# Designing a nanobody against a bacteriocin immunity protein

The target was a bacteriocin immunity protein from Thermoprotei, or possibly one domain of it.

Target sequence: MNSLEKKKNEIIRLIDDSKQNGRKIAFYSDPLVVEILDKIYELWEKNNREGIPLDYASPDQIDVLYNLALKYSRVSDSEAWALYLRRTVYGTEKENESKNKKSRLRSFLRFI

Starting nanobody, numbered sequentially rather than by an antibody scheme: EVQLVESGGGLVQAGGSLRLSCVASGIKSFRWLLAWYRQPPGNERDWVATIIMAFKFYADSVKGRFTVSRDNAKNTLYLQMNSLEPEDTATYYCWDFKNSIWGQGTLVTVSS

Modelled complex:
Amino acid sequence: MNSLEKKKNEIIRLIDDSKQNGRKIAFYSDPLVVEILDKIYELWEKNNREGIPLDYASPDQIDVLYNLALKYSRVSDSEAWALYLRRTVYGTEKENESKNKKSRLRSFLRFI
Amino acid sequence: EVQLVESGGGLVQAGGSLRLSCVASGIKSFRWLLAWYRQPPGNERDWVATIIMAFKFYADSVKGRFTVSRDNAKNTLYLQMNSLEPEDTATYYCWDFKNSIWGQGTLVTVSS
Repeated sequence: MNSLEKKKNEIIRLIDDSKQNGRKIAFYSDPLVVEILDKIYELWEKNNREGIPLDYASPDQIDVLYNLALKYSRVSDSEAWALYLRRTVYGTEKENESKNKKSRLRSFLRFI
Repeated sequence: EVQLVESGGGLVQAGGSLRLSCVASGIKSFRWLLAWYRQPPGNERDWVATIIMAFKFYADSVKGRFTVSRDNAKNTLYLQMNSLEPEDTATYYCWDFKNSIWGQGTLVTVSS
């Protein structure tokens, strides 16, 4: 219980309180983070927004979010932006693209 | 039946302003990672702006001229474009990361 509250506080400190925009965009664009946050924000809203959304996460969900917050706290800003771009336009087009599009993406990452 | 509909494009002289809107329908949640992209004639889509929760991010080419915003009650994403330049001529698209969907686009033409 104290361990769970410490992890919630660390997620906030590592991500929301950071001045590094890259880690925020990388964390909040992670598919697992999006899935978890969507569920817990729904619960938070149903409970009249009492407390914070993390109060509605299970221990397992907190562990996942905490490990991802640690991961993205160690990613450089340029790497975080590259991850974001892959997850949006270039990543979603990946299934329908040729090998040339995959090669172009690697060239874009070298630029960044 | 999820749809994004952009509007507000048109012909404007350089130095002018436009406000684009993107209205979501059939979406339970239009609040996570939302973005504007643009596709200049004959070119690939370029990132313009992203809003994640309360955080806003802009491409260098539009910083200080464009502002992204959101009205959650109306399920609407906005792009305020000021000091428009001919290089801003493009079809502008709204992107919803959570649902992996694009709008139909709205054409912006900036004449000299």

All structures and binding effects described here were predicted by computation, and none was measured.

## CDR1 and its neighboring loops

The first variant was W32Y+S100R. In the binder, Trp32 of CDR1 lay against target Leu37, while Ser100 of CDR3 just grazed target Thr92. Predicted binding was improved, and this variant became the parent. Tyr32 hydrogen-bonded to the backbone of target Tyr28 and packed against Tyr28, Val34, Leu37 and Asp38, whereas Arg100 only brushed the target. The binder's Arg31 lost a salt bridge to target Asp38. The tyrosine's combination of ring and polar tip offered a plausible explanation, but the pair could not be separated here.

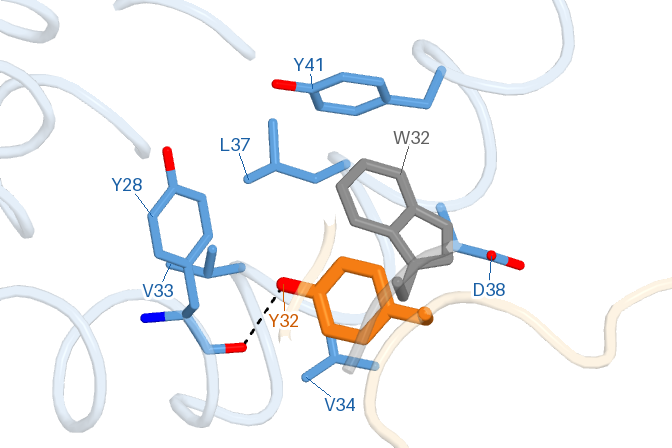
W32Y near target Tyr28, Val34, Leu37 and Asp38, with the old side chain gray, the new one orange and target residues blue. Only one of the repeated predictions is pictured each time, with dashes for its possible hydrogen bonds; only those that persist from model to model count as bonds in the text.

Y32L+I52Y replaced that tyrosine along with CDR2's Ile52, which rested on target Ile25 and Tyr28. The result was a large predicted loss, with no reliable bound arrangement to inspect. Leucine could not supply a side-chain hydrogen bond, and tyrosine may have been too bulky at 52; either could have contributed.

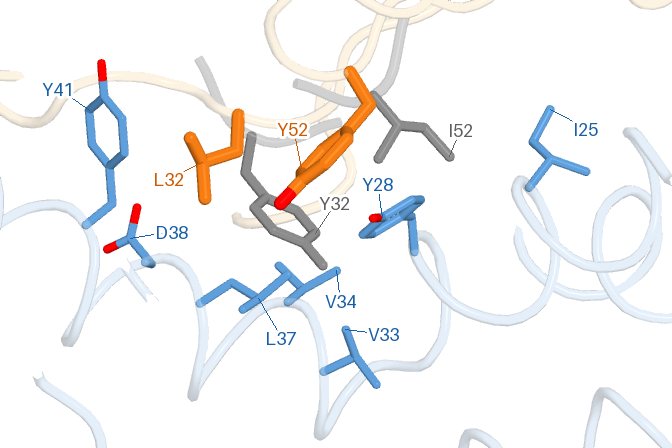
Y32L+I52Y with target Ile25, Tyr28, Val34 and Leu37.

F97H altered a CDR3 phenylalanine that touched target Val34. Predicted binding was unchanged, so the parent was kept. His97 hydrogen-bonded to the backbone of target Ser29 and packed against Ser29 and Arg87, perhaps trading a hydrophobic contact for a polar one of similar worth.

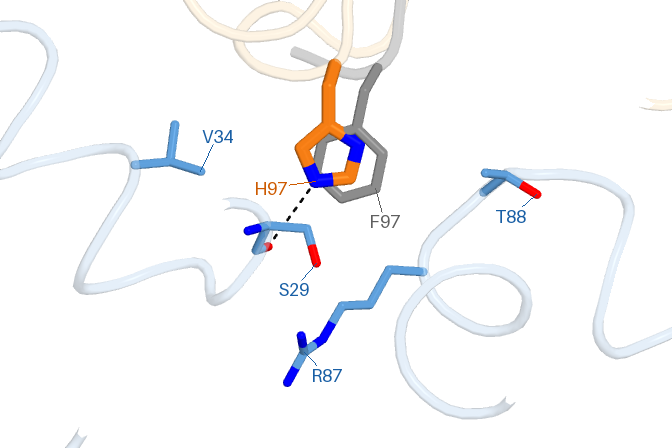
F97H among target Ser29, Val34, Arg87 and Thr88.

## CDR2 and the CDR3 periphery

M53T+F55W changed the binder's Met53, which lay on target Tyr28 and Tyr41, and Phe55, which met target Asp16, Lys24 and Tyr28. Predicted binding stayed about level, and neither mutation was kept. The binder shifted on the target: Thr53 retained only Tyr41, while Trp55 preserved the old packing and added a hydrogen bond to Asp16. The gains and losses may have canceled.

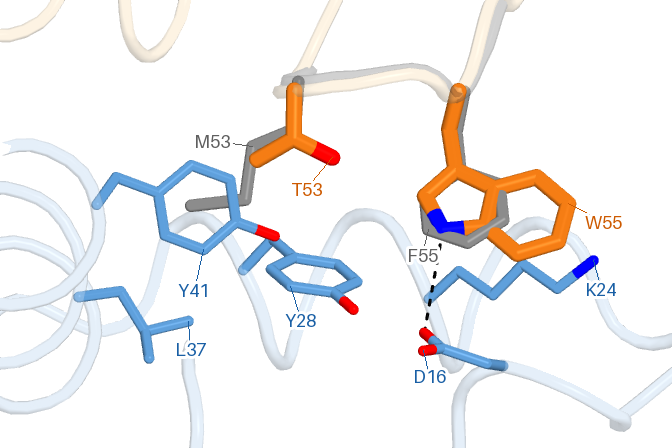
M53T+F55W beside target Asp16, Lys24, Tyr28 and Tyr41.

I101L exchanged a CDR3 isoleucine that had no consistent contact with the target. Predicted binding was essentially unchanged, and the parent stood. Leu101 made no lasting contact either, which probably explained the indifference.

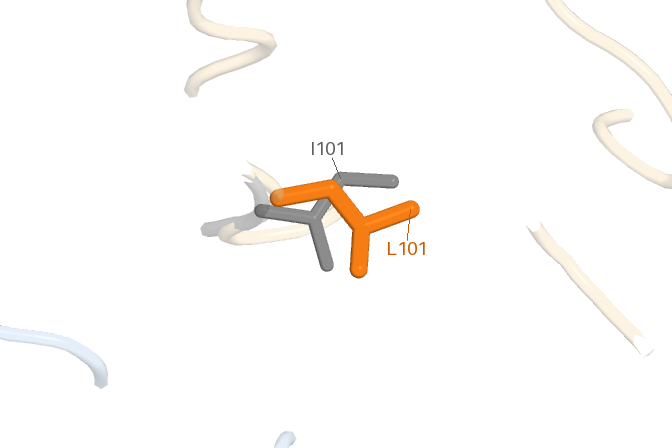
I101L with the old binder laid onto the new pose and no target residue near enough to draw.

I52V removed one carbon from the binder side chain resting on target Ile25 and Tyr28. This variant was predicted to bind more tightly and became the parent. Val52 touched only Tyr28, but elsewhere the binder's Arg31, Leu33 and Met53 gained packing against target Glu42, Tyr84 and Pro53, respectively. A smaller, still hydrophobic side chain may have let the surrounding loops settle more comfortably.

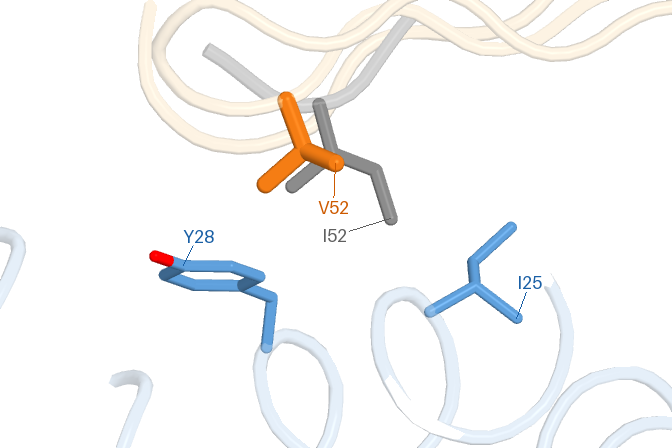
I52V next to target Ile25 and Tyr28.

## The aromatic contacts and their surroundings

R31Y+F57N replaced the binder's Arg31, which packed on target Tyr41 and formed a salt bridge with Glu42, and Phe57, which covered target Asn21, Lys24 and Ile25. Predicted binding was sharply reduced, and the complex could not be modelled with confidence. The pair removed both a charge facing an acidic surface and a hydrophobic ring, so the cost could not be assigned to either.

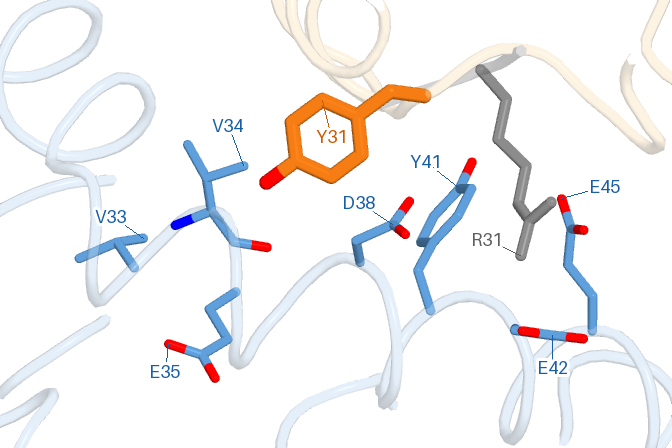
R31Y near target Asp38, Tyr41 and Glu42, with the variant laid onto the earlier design's pose.

F97L returned to the CDR3 ring, which in this parent contacted target Ser29, Val34, Tyr84 and Arg87. There was no clear predicted gain or loss, and phenylalanine stayed. Leu97 packed against target Ser29 and Thr88, suggesting that this site did not strictly need an aromatic residue.

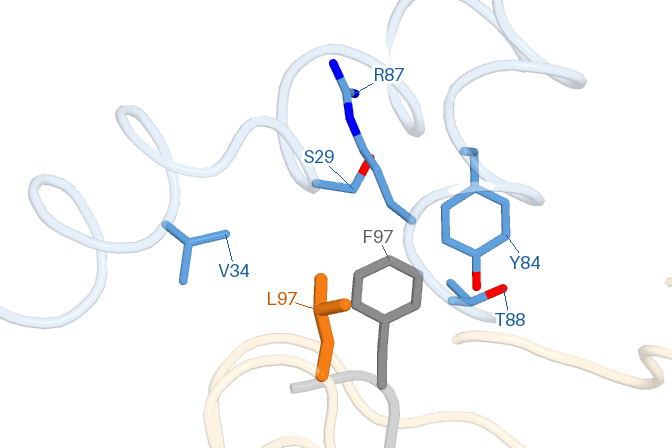
F97L amid target Ser29, Val34, Tyr84, Arg87 and Thr88.

F55Y+F57W enlarged both CDR2 phenylalanines, the first lying on target Asp16, Lys24 and Tyr28, the second on Asn21, Lys24 and Ile25. The variant was predicted to bind more weakly. Tyr55 hydrogen-bonded to Asp16 but left Lys24, Trp57 additionally reached Tyr28, and the binder's Leu33 came off target Tyr84. The larger rings may have disturbed the fit; as with M53T+F55W, a new bond to Asp16 came with no net benefit.

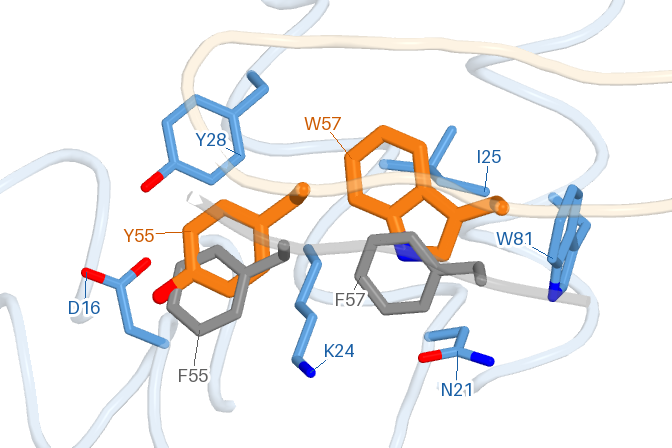
F55Y+F57W against target Asp16, Asn21, Lys24, Ile25 and Tyr28.

V52S+F97M changed the binder's Val52, on target Tyr28, and Phe97, in its site between target Ser29, Val34, Tyr84 and Arg87. A large predicted loss followed, and no dependable pose emerged. Since position 97 had tolerated histidine and leucine, a small polar serine against Tyr28 was the likelier cause, although neither mutation was tested alone.

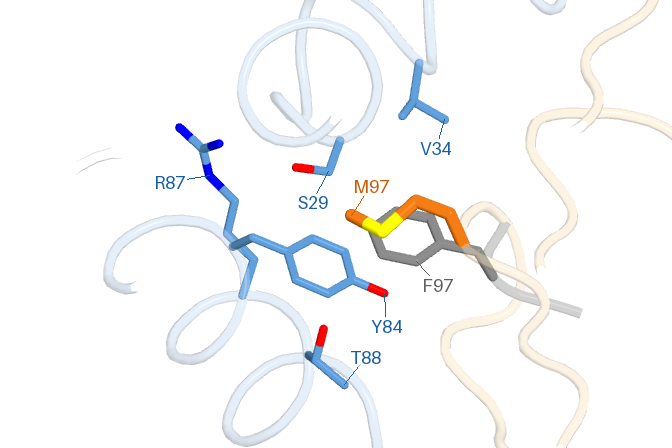
F97M with target Ser29, Val34, Tyr84 and Arg87.

## CDR1 against target Tyr28 and Leu37

Y32F removed just the hydroxyl from the binder's Tyr32, which bonded to the backbone of target Tyr28 and packed on Tyr28, Val34, Leu37 and Asp38. Predicted binding was reduced. Phe32 lay instead against Leu37, Asp38 and Tyr41, and the binder's Arg31 lost its salt bridge to target Glu42. The hydroxyl apparently held the ring in place and may have helped position its neighbor.

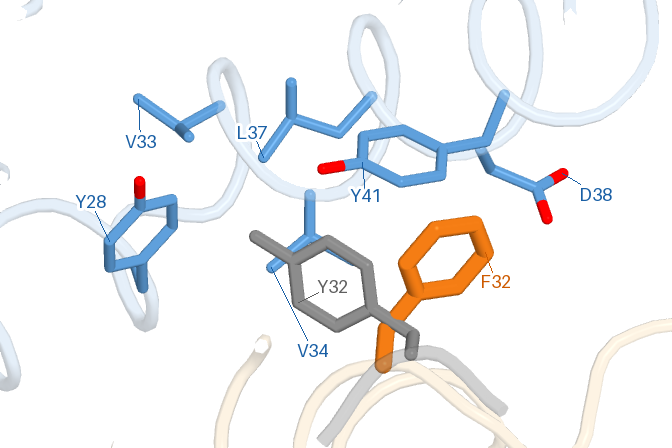
Y32F near target Tyr28, Val34, Leu37, Asp38 and Tyr41.

Y32F+L33F combined the same mutation with a ring in place of the binder's Leu33, which sat on target Ser29 and Tyr84. This variant was predicted to bind much more weakly. The pose moved, with Phe33 adding target Tyr28 to its contacts, Phe32 touching only Asp38 and Tyr41, and the salt bridge to Glu42 again missing. Because the loss exceeded that of Y32F alone, the bulk at 33 probably made the fit worse.

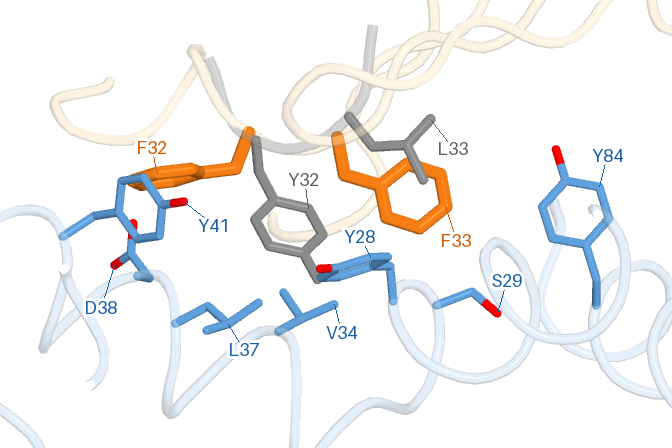
Y32F+L33F with target Tyr28, Ser29, Asp38, Tyr41 and Tyr84.

Y32L, now by itself, took away both the ring and the hydroxyl with which the binder's Tyr32 engaged target Tyr28. It gave a predicted loss. Leu32 still packed on target Val34, Leu37 and Asp38, but both the backbone hydrogen bond and the neighboring salt bridge to Glu42 disappeared. Hydrophobic packing alone seemed insufficient here. The milder outcome than for Y32L+I52Y also cast suspicion on Tyr52, though the parents differed.

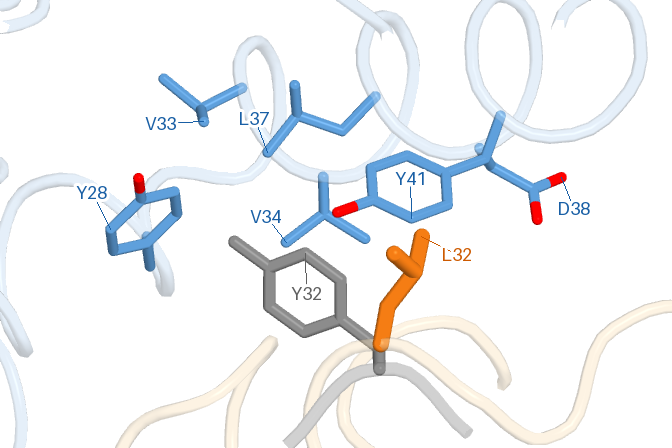
Y32L beside target Tyr28, Val34, Leu37 and Asp38.

## Contacts near target Ile25, Arg87 and Asp38

F57Y added a hydroxyl to the CDR2 ring covering target Asn21, Lys24 and Ile25. Predicted binding was greatly reduced. Tyr57 kept Asn21 and Lys24 but lost Ile25 and formed no hydrogen bond to the target. A polar tip probably fitted poorly against this hydrophobic spot, in contrast to position 32, where the hydroxyl had a partner.

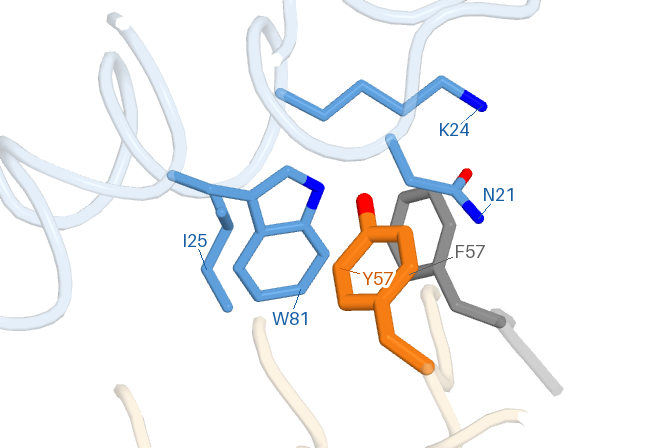
F57Y among target Asn21, Lys24, Ile25 and Trp81.

R100S restored the starting residue in place of the binder's Arg100, which in this parent hydrogen-bonded to the backbone of target Arg87 and Thr88. The reversion was predicted to bind more weakly, so arginine stayed. Ser100 made no persistent contact, presumably being too short to reach those backbone groups. This isolated a contribution from the arginine that its faint contacts in the first variant had not suggested.

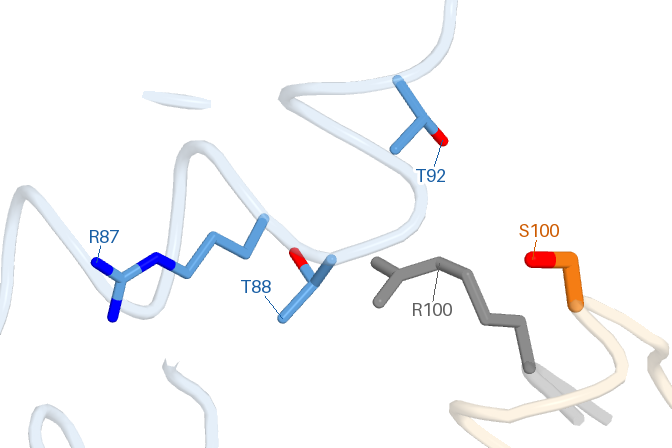
R100S near target Arg87, Thr88 and Thr92.

F97H was tried again, now in the parent carrying Val52, where Phe97 touched target Ser29, Val34, Tyr84 and Arg87. It produced a predicted gain and became the new parent. As before, His97 bonded to the backbone of target Ser29 and packed on Ser29 and Arg87, while some binder contacts elsewhere were lost. The contacts did not explain why the same mutation had been neutral earlier. The parents differed only at 52, so the benefit may have depended on how valine seated the binder.

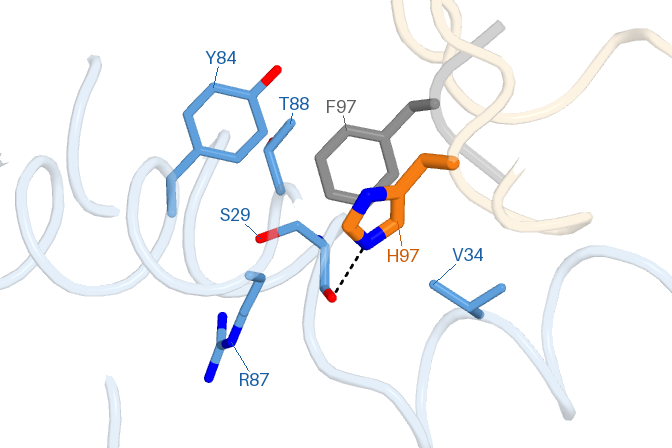
F97H with target Ser29, Val34, Tyr84 and Arg87.

R31K+A35G changed two CDR1 residues in marginal contact: Arg31 now only skimmed target Asp38 and Glu42, and Ala35 skimmed target Tyr84. Predicted binding was strongly reduced. Lys31 formed a salt bridge with target Glu45, but Gly35 made no regular contact. In the binder's framework, Tyr37 lost its packing on target Thr88, and Trp47 came off target Tyr84 and Leu85. Glycine may have loosened the structure supporting those residues, though its effect was not isolated.

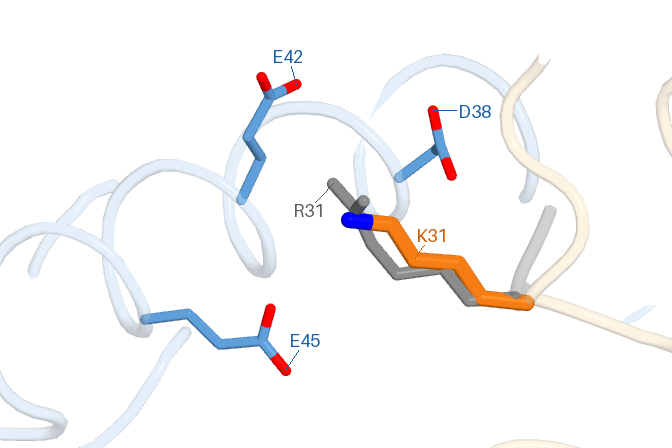
R31K facing target Asp38, Glu42 and Glu45.

K98S shortened a CDR3 lysine that packed against target Val34 and Asp38. The predicted loss was large, and the parent was retained. Ser98 scarcely reached either residue. Lysine's long chain probably covered Val34 while placing a positive charge near Asp38, and serine could do neither.

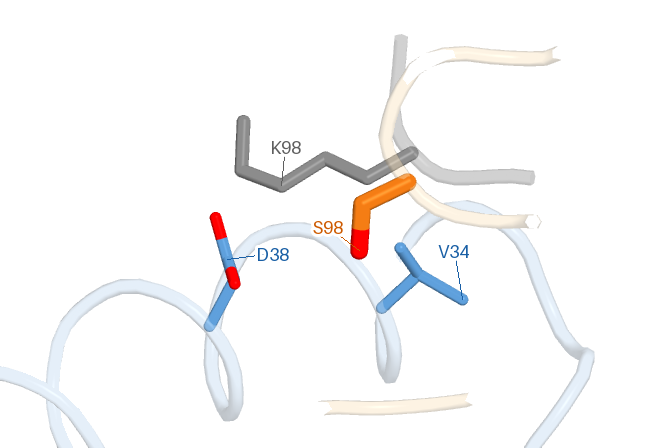
K98S next to target Val34 and Asp38.

## What the target wants from a binder

The best design carried W32Y+I52V+F97H+S100R. It was predicted to bind much more tightly than the starting nanobody, with moderate confidence in the modelled interface.

Final sequence: EVQLVESGGGLVQAGGSLRLSCVASGIKSFRYLLAWYRQPPGNERDWVATIVMAFKFYADSVKGRFTVSRDNAKNTLYLQMNSLEPEDTATYYCWDHKNRIWGQGTLVTVSS

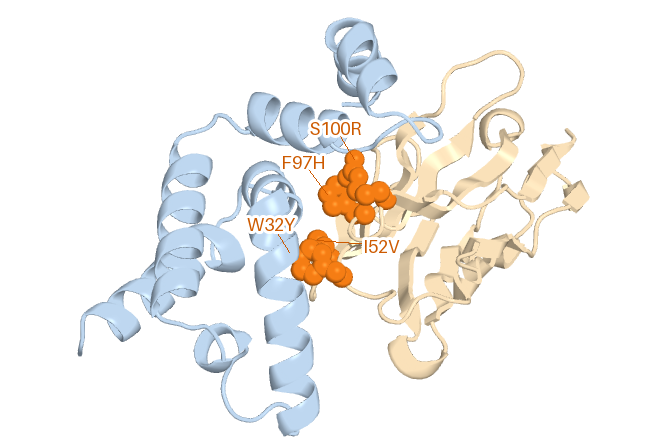
The whole final complex, with the target pale blue, the binder pale orange and the side chains that differ from the start shown as orange spheres.

The predictions favored polar side chains able to reach the target's backbone: binder Tyr32 at target Tyr28, Arg100 at target Arg87 and, with valine at 52, His97 at target Ser29. Around these they favored hydrophobic residues of the right size, namely binder Val52 on target Tyr28, Leu33 on target Ser29 and Tyr84, and Phe57 over target Ile25. Position 98 called for a long, probably positive side chain across target Val34 and Asp38.

The binder's Met53 and Phe55 added packing around target Tyr28 but tolerated a joint replacement. Its Tyr37, Trp47, Thr50, Trp95 and Trp102 covered the target stretch from Trp81 to Thr88, although they were never mutated.

The predictions argued against removing the hydroxyl at binder position 32, adding one at 57, enlarging 33, or shortening 98 or 100 to serine. Tyrosine or serine at 52, glycine at 35 and replacements of Arg31 were also suspect, but appeared only in paired mutations. New polar contacts with target Asp16 or Glu45 were not enough to deliver a predicted gain.